The target was a tail assembly chaperone, or possibly one domain of it: MALLGRDQILGASDFETRDVECPEWGGTVRVRPLTAVQRSLIESTMLEANQTKRFDKVGKVAIQCVAWCVVDEQGERVFTEADVKALGEKSSAPILRLRDAIFELSGMSKGAVEEEVEDFTETPTGSSSSV

The starting design was an 83-residue minibinder: QDLLGEFRRIARRLFREFLEDADDADSDDFLEKLRNAFERFIKENGASAEEKKELSSLYSRLNILFLWYFFFNFEFKKDEEKQ

Folding the sequences together gives this model.
């Protein structure tokens, strides 16, 4: 495999999409992953909420993911920032289902995180070493 | 000296203690305790600049891992309360 240059990296289509069934709304919704900037914004929001004990912003993360990442058949965003309030009035189940799909596409699997934490809390490996 | 291994054991102990106190346990308290333990560990062990860099990298990876862990679990609990 060759090393990629500037033009190859910036010009490459790098978004995988997924169709998520939303029977509550009578159809299927297509999502794409978060951009690097968007992921960084979410991590900043979660860190701030944890440090200040203000968790109202954390509840909006799922809504913001949907507003950023729901796309049409052409891969164009369906929603804008103006839709965030209206999306916040929707049933939570499909919103959270969409968030989970977006996180999975973005490499942030709930299952993988929980597995790593479980592995971290176990110490059976290295019974004869301090790794 | 295995400073990485020592800090890893401190972090593991803190997280196990958090799990044992589940009713009153608070993800915010755990992350704060982890930060305080890291800062104390760096100060008390006289780590070299290179050792501090390695320990900071380990702390950052653990902090991010637990931040995501608590986000998935804390966010889920918040949404359950909204019904």
């Amino acid at each position: 495999m060759a090393l990629l240059g500037r033009d190859q990296i910036l010009g490459a289509s790098d978004f995988e999409t997924r169709d998520v069934e939303c029977p509550e709304w009578g159809g299927t919704v297509r999502v794409r992953p978060l951009t690097a900037v968007q992921r960084s914004l979410i991590e900043s929001t979660m860190l701030e909420a944890n440090q200040t004990k203000r968790f109202d912003k954390v509840g909006k993360v799922a809504i913001q993911c949907v507003a950023w990442c729901v796309v049409d058949e052409q891969g164009e965003r369906v929603f804008t920032e103006a839709d965030v309030k209206a999306l916040g009035e929707k049933s939570s189940a499909p919103i959270l289902r969409l968030r989970d799909a977006i996180f999975e596409l973005s490499g942030m699997s709930k299952g993988a995180v929980e597995e790593e934490v479980e592995d971290f809390t176990e110490t059976p490996t290295g019974s004869s070493s301090s790794v | 000296q295995d400073l990485l291994g020592e800090f890893r054991r401190i972090a593991r102990r803190l997280f196990r203690e958090f799990l044992e106190d589940a009713d009153d346990a608070d993800s915010d308290d755990f992350l704060e305790k982890l930060r305080n333990a890291f800062e104390r560990f760096i100060k008390e062990n006289g780590a070299s600049a290179e050792e501090k860099k390695e320990l900071s990298s380990l702390y950052s990876r653990l902090n991010i891992l637990f931040l995501w862990y608590f986000f998935f679990n804390f966010e889920f609990k918040k949404d359950e309360e909204k019904q």

The site was largely helical, with hydrophobic patches around the target's Met46, Phe103 and Phe120. The binder's third helix supplied most of the interface, reaching these patches with Leu62, Leu67, Trp68 and Phe72, among others. Its first helix met the target from Val117 to Thr121, and its second lay near the target's Asn50 and Phe55. All structures and binding effects described here, however plausible, were predicted rather than measured.

The first mutant, L67M, came out ahead in the prediction and became the best design so far. Like the leucine it replaced, Met67 in the third helix rested against the target's Met46 and Leu47. Nearby, Ile64 gained contact with the target's Glu43, while Phe72 lost the target's Phe103. The flexible, unbranched methionine may have fitted this hydrophobic surface more easily.

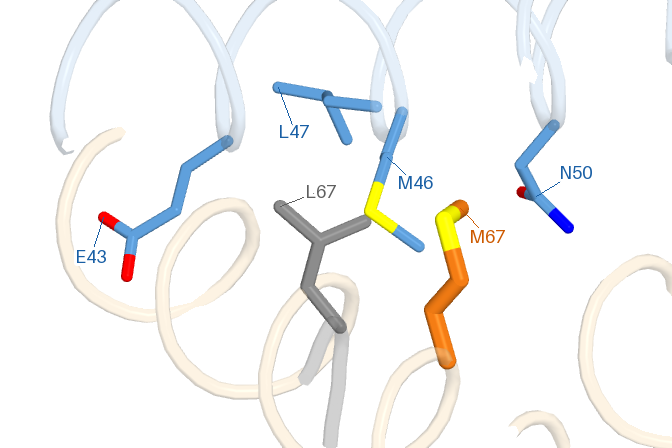
L67M is shown with the old side chain in gray, the new in orange, and the target's Glu43, Met46, Leu47 and Asn50 in blue. Here and below, any dashes link polar atoms that lie close in one sampled model; some don't hold up in repeat predictions, and the text doesn't count them.

R16K/E32H left predicted binding about the same and was not kept. In the first helix, lysine preserved both the charge of Arg16 and its hydrogen bond to the backbone of the target's Thr121. In the second, Glu32 had no steady partner, and histidine only grazed the target's Gln51.

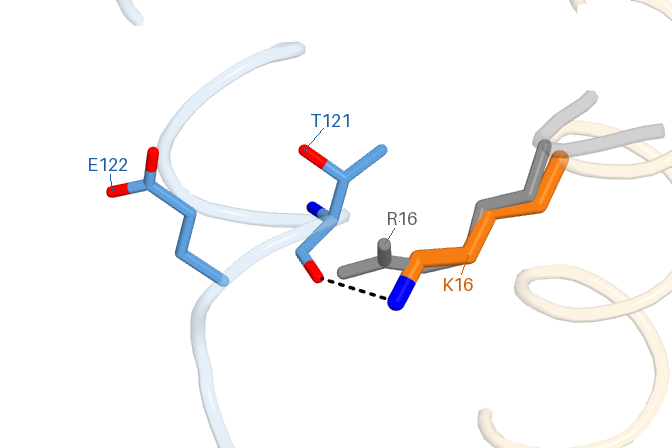
R16K is shown beside the target's Thr121 and Glu122.

With F15R/E32D/L62F/Y69E, predicted binding was weaker, and the mutant was dropped. Arg15 and Glu69 still touched the target's Val117 but lost its Thr121 and Glu114, respectively. Asp32 gained a salt bridge to the target's Lys53, and Phe62 stayed on its Phe120. Replacing aromatic rings with charges beside a valine may have outweighed the gains, although no mutation was tested alone.

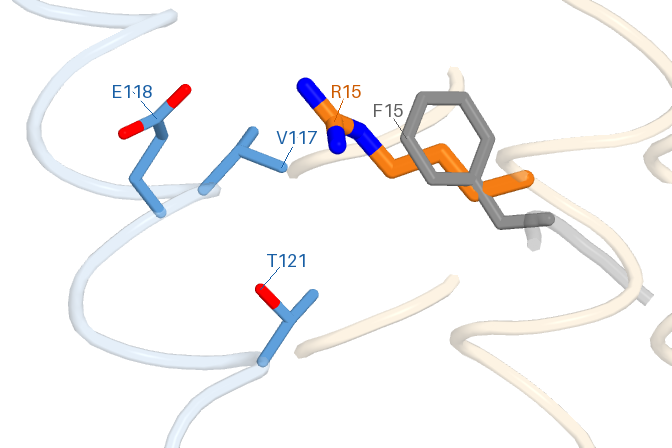
F15R appears with the target's Val117, Glu118 and Thr121.

R12L/Y59H/L65I/F72Q came out far behind in the prediction and was discarded. Arg12 had hydrogen-bonded to the backbone of the target's Phe120, Leu65 had lain against its Glu116 and Val117, and Phe72 had covered its Met108 to Lys110 and Val113. Tyr59 had made no steady contact. The mutant could not be placed reliably on the target, so there were no new contacts to explain the loss.

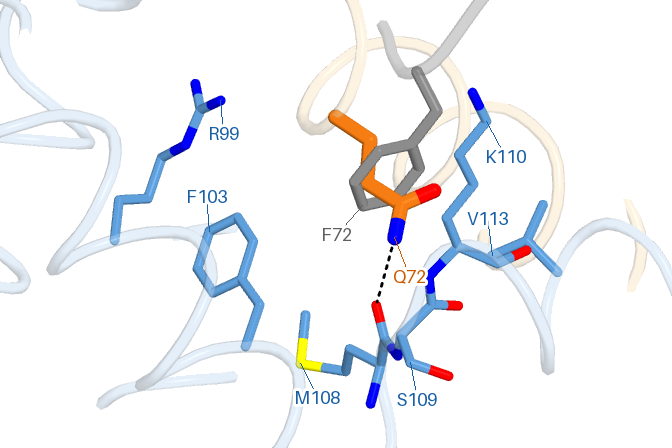
The F72Q site is shown with the target's Arg99, Phe103, Met108, Ser109, Lys110 and Val113.

The single mutation W68L was predicted to weaken binding and was set aside. From the third helix, tryptophan had spanned the target's Ile42, Met46, Phe103, Met108 and Val113. Leucine no longer reached Ile42 or Phe103, and the binder shifted. In this setting, the smaller side chain probably filled the hydrophobic hollow less completely.

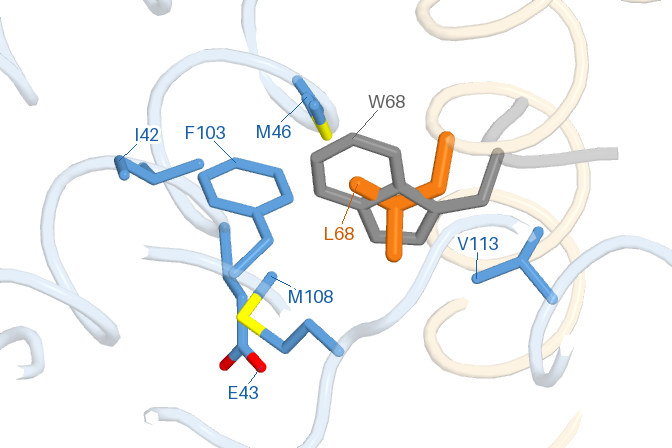
W68L is shown among the target's Ile42, Glu43, Met46, Phe103, Met108 and Val113.

Y59H/F72L was far less likely to bind, by the model, and was also rejected. Leu72 kept the target's Lys110 and Val113 and gained its Phe103, but let go of its loop residues Met108 and Ser109. Neither tyrosine nor histidine at binder position 59 made steady contact. Losing the loop may have mattered, but the contacts did not fully explain so large a drop.

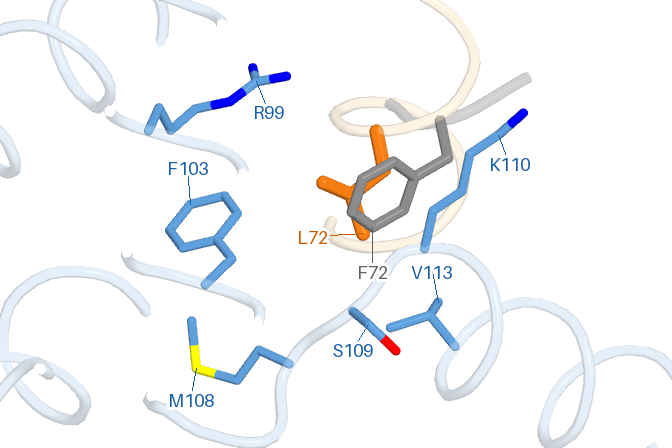
F72L appears near the target's Phe103, Met108, Ser109, Lys110 and Val113.

For R12K/L62M/W68L/F72Q, predicted binding was stronger, and all four mutations passed into the best design so far. The binder shifted, and Gln72 hydrogen-bonded to the backbone of the target's Met108 and Lys110, as a phenylalanine side chain cannot. Leu68 lay against the target's Met46, Phe103 and Met108, and Met62 remained on its Phe120. Lys12 exchanged arginine's hold on that phenylalanine for a salt bridge to the target's Glu118 and hydrogen bonds to its Glu118 backbone and Thr121.

W68L had lost ground alone, so its effect seemed to depend on, or be offset by, the accompanying mutations. No single one could be given the credit.

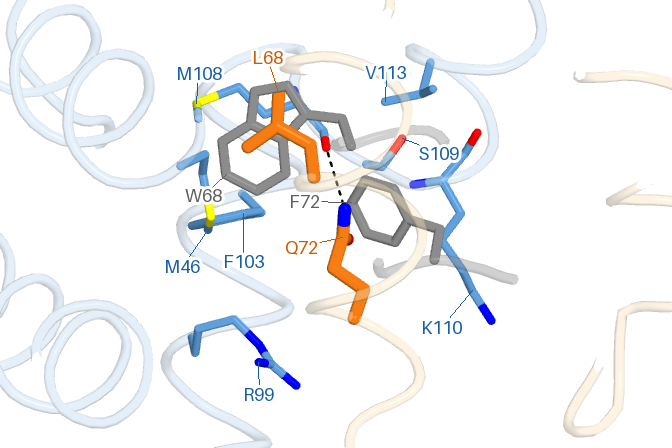
W68L and F72Q are shown with the target's Met46, Phe103, Met108, Ser109, Lys110 and Val113.

L19K/N73T came out about level in the prediction and was not adopted. Lys19 added a salt bridge to the target's Glu114, which leucine had merely touched. Thr73, however, only brushed the target's Lys110, to which asparagine had hydrogen-bonded. The gain and the loss may have cancelled.

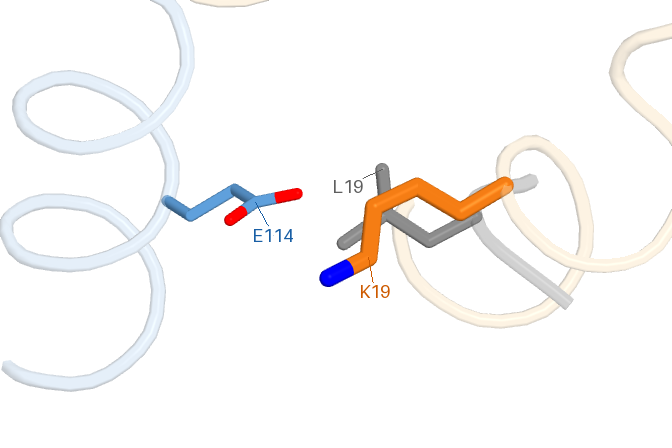
L19K is shown beside the target's Glu114.

A11L/N63V was predicted to strengthen binding and became the best design so far. Leu11 offered the target's Phe120 a larger nonpolar surface than alanine had. Val63 gave up asparagine's hydrogen bond to the target's Asn50 and nestled against that residue and its neighbor Leu47, while the binder's Tyr59 took over the bonding to Asn50. Better hydrophobic packing at either mutated position could have accounted for the gain.

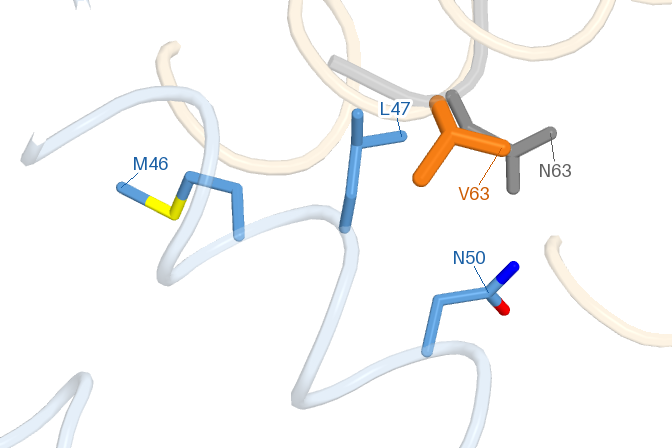
N63V appears with the target's Met46, Leu47 and Asn50.

With L65I/L68F, predicted binding was much weaker, so both leucines stayed. Ile65 traded the target's Val113 for its Val117. Phe68 also lost Val113, while reaching the target's Ile42, Glu43 and Met46, and Lys12 lost its bond to the target's Glu118 backbone. The rigid ring may have fitted poorly despite its wider reach, or the β-branched isoleucine may have suited the helix less well.

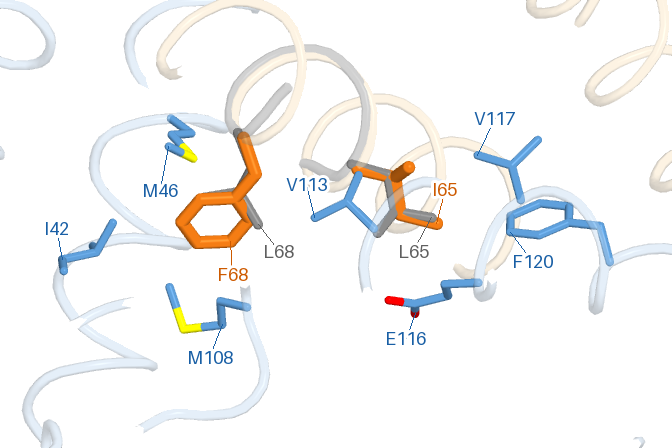
L68F and L65I are shown with the target's Ile42, Met46, Met108, Val113, Glu116, Val117 and Phe120.

K82R made no appreciable difference to predicted binding and was not retained. Neither side chain, in the binder's C-terminal tail, held a steady contact. A salt bridge appeared between the binder's Glu75 and the target's Arg99, without evident benefit.

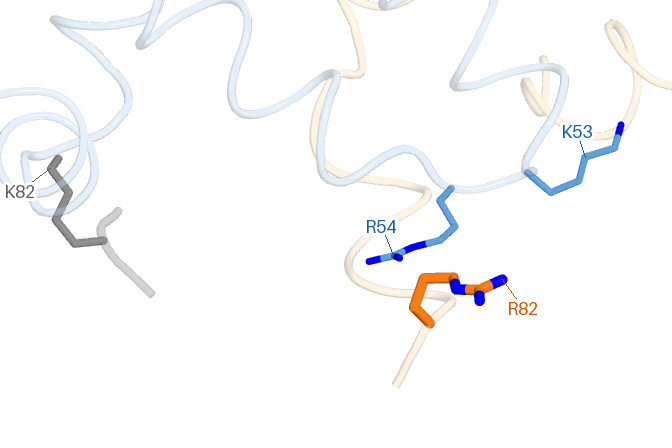
K82R is shown with the target's Lys53 and Arg54, the old binder laid onto the new pose.

R61N/I64M/Q72W/K82T fell far behind in the prediction and was discarded. Arg61 had formed salt bridges with the target's Glu43 and Glu116 and leaned on its Phe120, whereas asparagine held none of them. Met64 lost the target's Leu47, and position 82 remained free. Trp72 kept the bond to the target's Met108 backbone and spread onto its Asp100 and Val113, and the binder shifted. The lost salt bridges and the bulk at position 72 were both plausible causes.

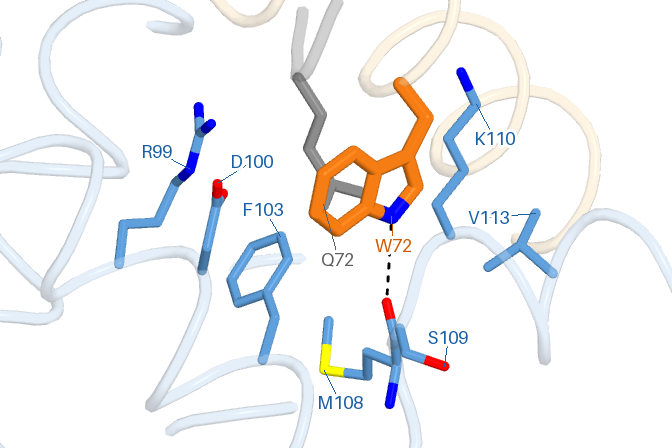
Q72W appears among the target's Arg99, Asp100, Phe103, Met108, Ser109, Lys110 and Val113.

By the model, L31E/M67Q/L68F/Y69W was much less likely to bind, and it was dropped. Leu31 and Met67 had shared the target's Phe55, Leu68 had rested by its Phe103, and Tyr69 had hydrogen-bonded to its Glu114. No dependable arrangement of the mutant complex emerged. Polar groups on a hydrophobic patch, or crowding by the larger rings, could therefore only be suspected.

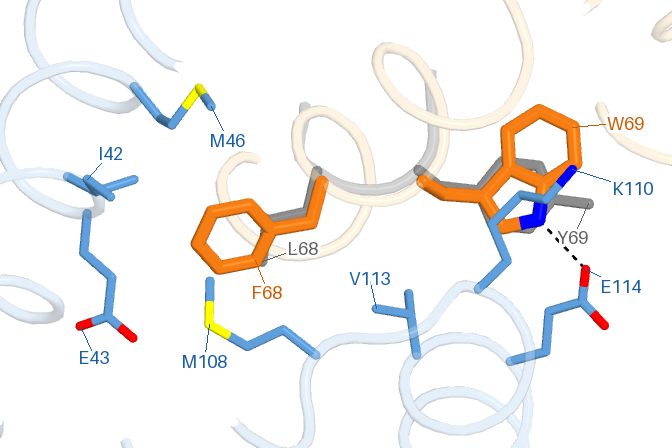
The L68F and Y69W sites are shown with the target's Ile42, Glu43, Met46, Met108, Lys110, Val113 and Glu114.

R8Q/Y69E was predicted to weaken binding and was not kept. Gln8 bonded to the target's Thr121 instead of its Phe120 backbone. Glu69 lost tyrosine's bond to the target's Glu114 and bonded to its backbone from Gly111 to Val113. The binder shifted, and Arg61 lost its salt bridge to the target's Glu43. Both mutants containing Y69E thus lost ground, perhaps through repulsion from the target's Glu114, though neither isolated the mutation.

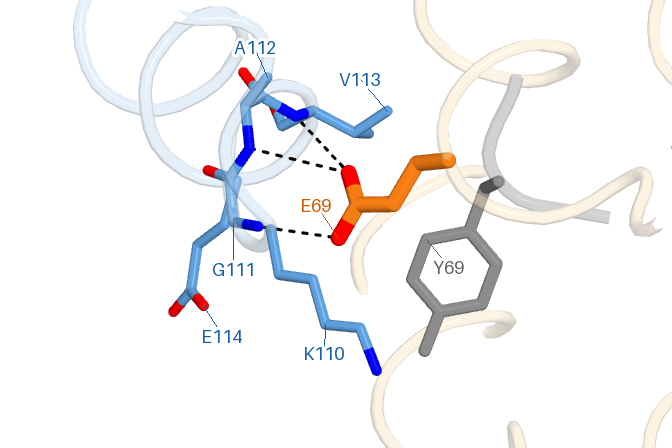
Y69E is shown along the target's Lys110, Gly111, Ala112, Val113 and Glu114.

D21N/K77S was about as likely to bind, by the model, as the best design so far, which stood. Position 21 in the first helix and position 77 in the tail made no steady contact before or after, which probably explained why their charges mattered little.

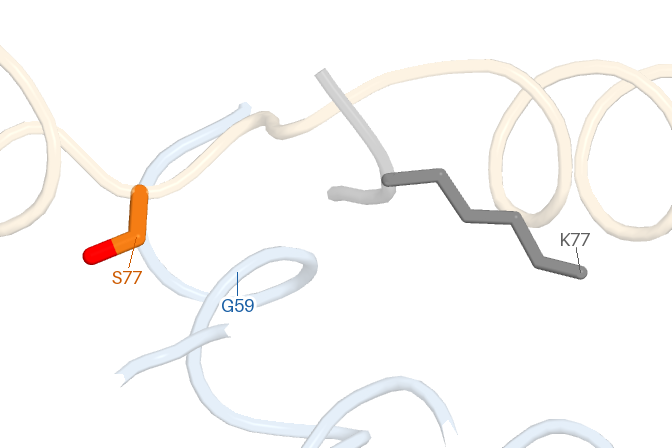
K77S is shown with the target's Gly59, the old binder superimposed on the new pose.

K78D left predicted binding essentially unchanged and was not carried forward. Neither lysine nor aspartate engaged the target from this tail position, so even a charge reversal apparently had little to act on.

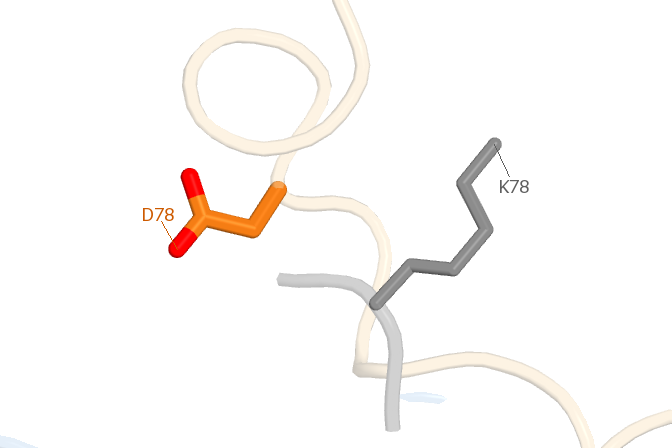
K78D is shown with the old binder laid onto the new pose and no target residue close enough to draw.

For R9N/S60D/R61E/M67A, predicted binding was far weaker, and the mutant was rejected. Glu61 lost arginine's salt bridges to the target's Glu43 and Glu116, whose charge it now shared. Ala67 kept the target's Met46 but fell short of its Phe55 and Val58. Asn9 scarcely reached the target's Thr121, where arginine had rested, and Asp60 put a charge in place of serine against its Leu47. Charge mismatch and lost packing may both have contributed.

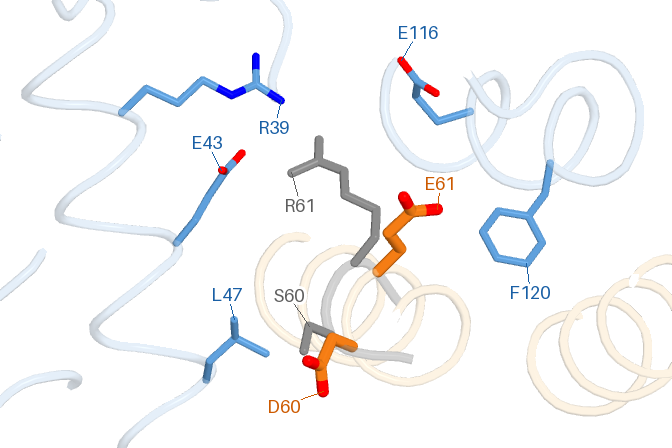
R61E and S60D appear with the target's Arg39, Glu43, Leu47, Glu116 and Phe120.

The best design overall carried A11L/R12K/L62M/N63V/M67 in place of the starting residues at those positions, together with W68L/F72Q. It came out far ahead of the start in the prediction, with a confidently modelled interface, and had this sequence: QDLLGEFRRILKRLFREFLEDADDADSDDFLEKLRNAFERFIKENGASAEEKKELSSLYSRMVILFMLYFFQNFEFKKDEEKQ

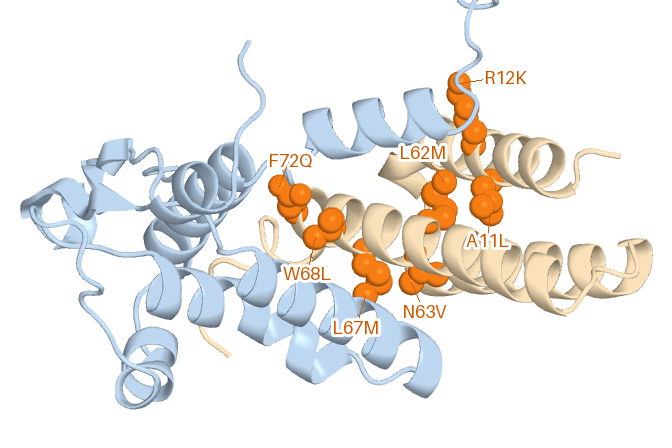
The whole final complex is shown with the target in pale blue, the binder in pale orange, and side chains that differ from the start as orange spheres.

Against this target, the predictions favored a third helix with a hydrophobic face of moderately sized side chains. Met67, the only mutation to gain on its own, ended up on the target's Met46, Phe55 and Val58. Val63 and Ile64 covered the target's Leu47, Leu68 met its Phe103, Met108 and Val113, and Met62 and Leu65 joined Leu11 of the first helix around its Phe120.

Around that face, the predictions favored matched polar partners: Arg61 for the target's Glu43 and Glu116, Lys12 and Arg16 for its Glu118, Tyr69 for its Glu114, and Gln72 for its Met108 backbone. The tail positions tested seemed to matter little. The changes to avoid, all inferred from mutants with several mutations, were removing the positive charge at binder position 61, placing an acid at 69, making 67 small or polar, introducing His59 or Ile65, and enlarging Leu68 or Gln72 to an aromatic ring once the two were paired.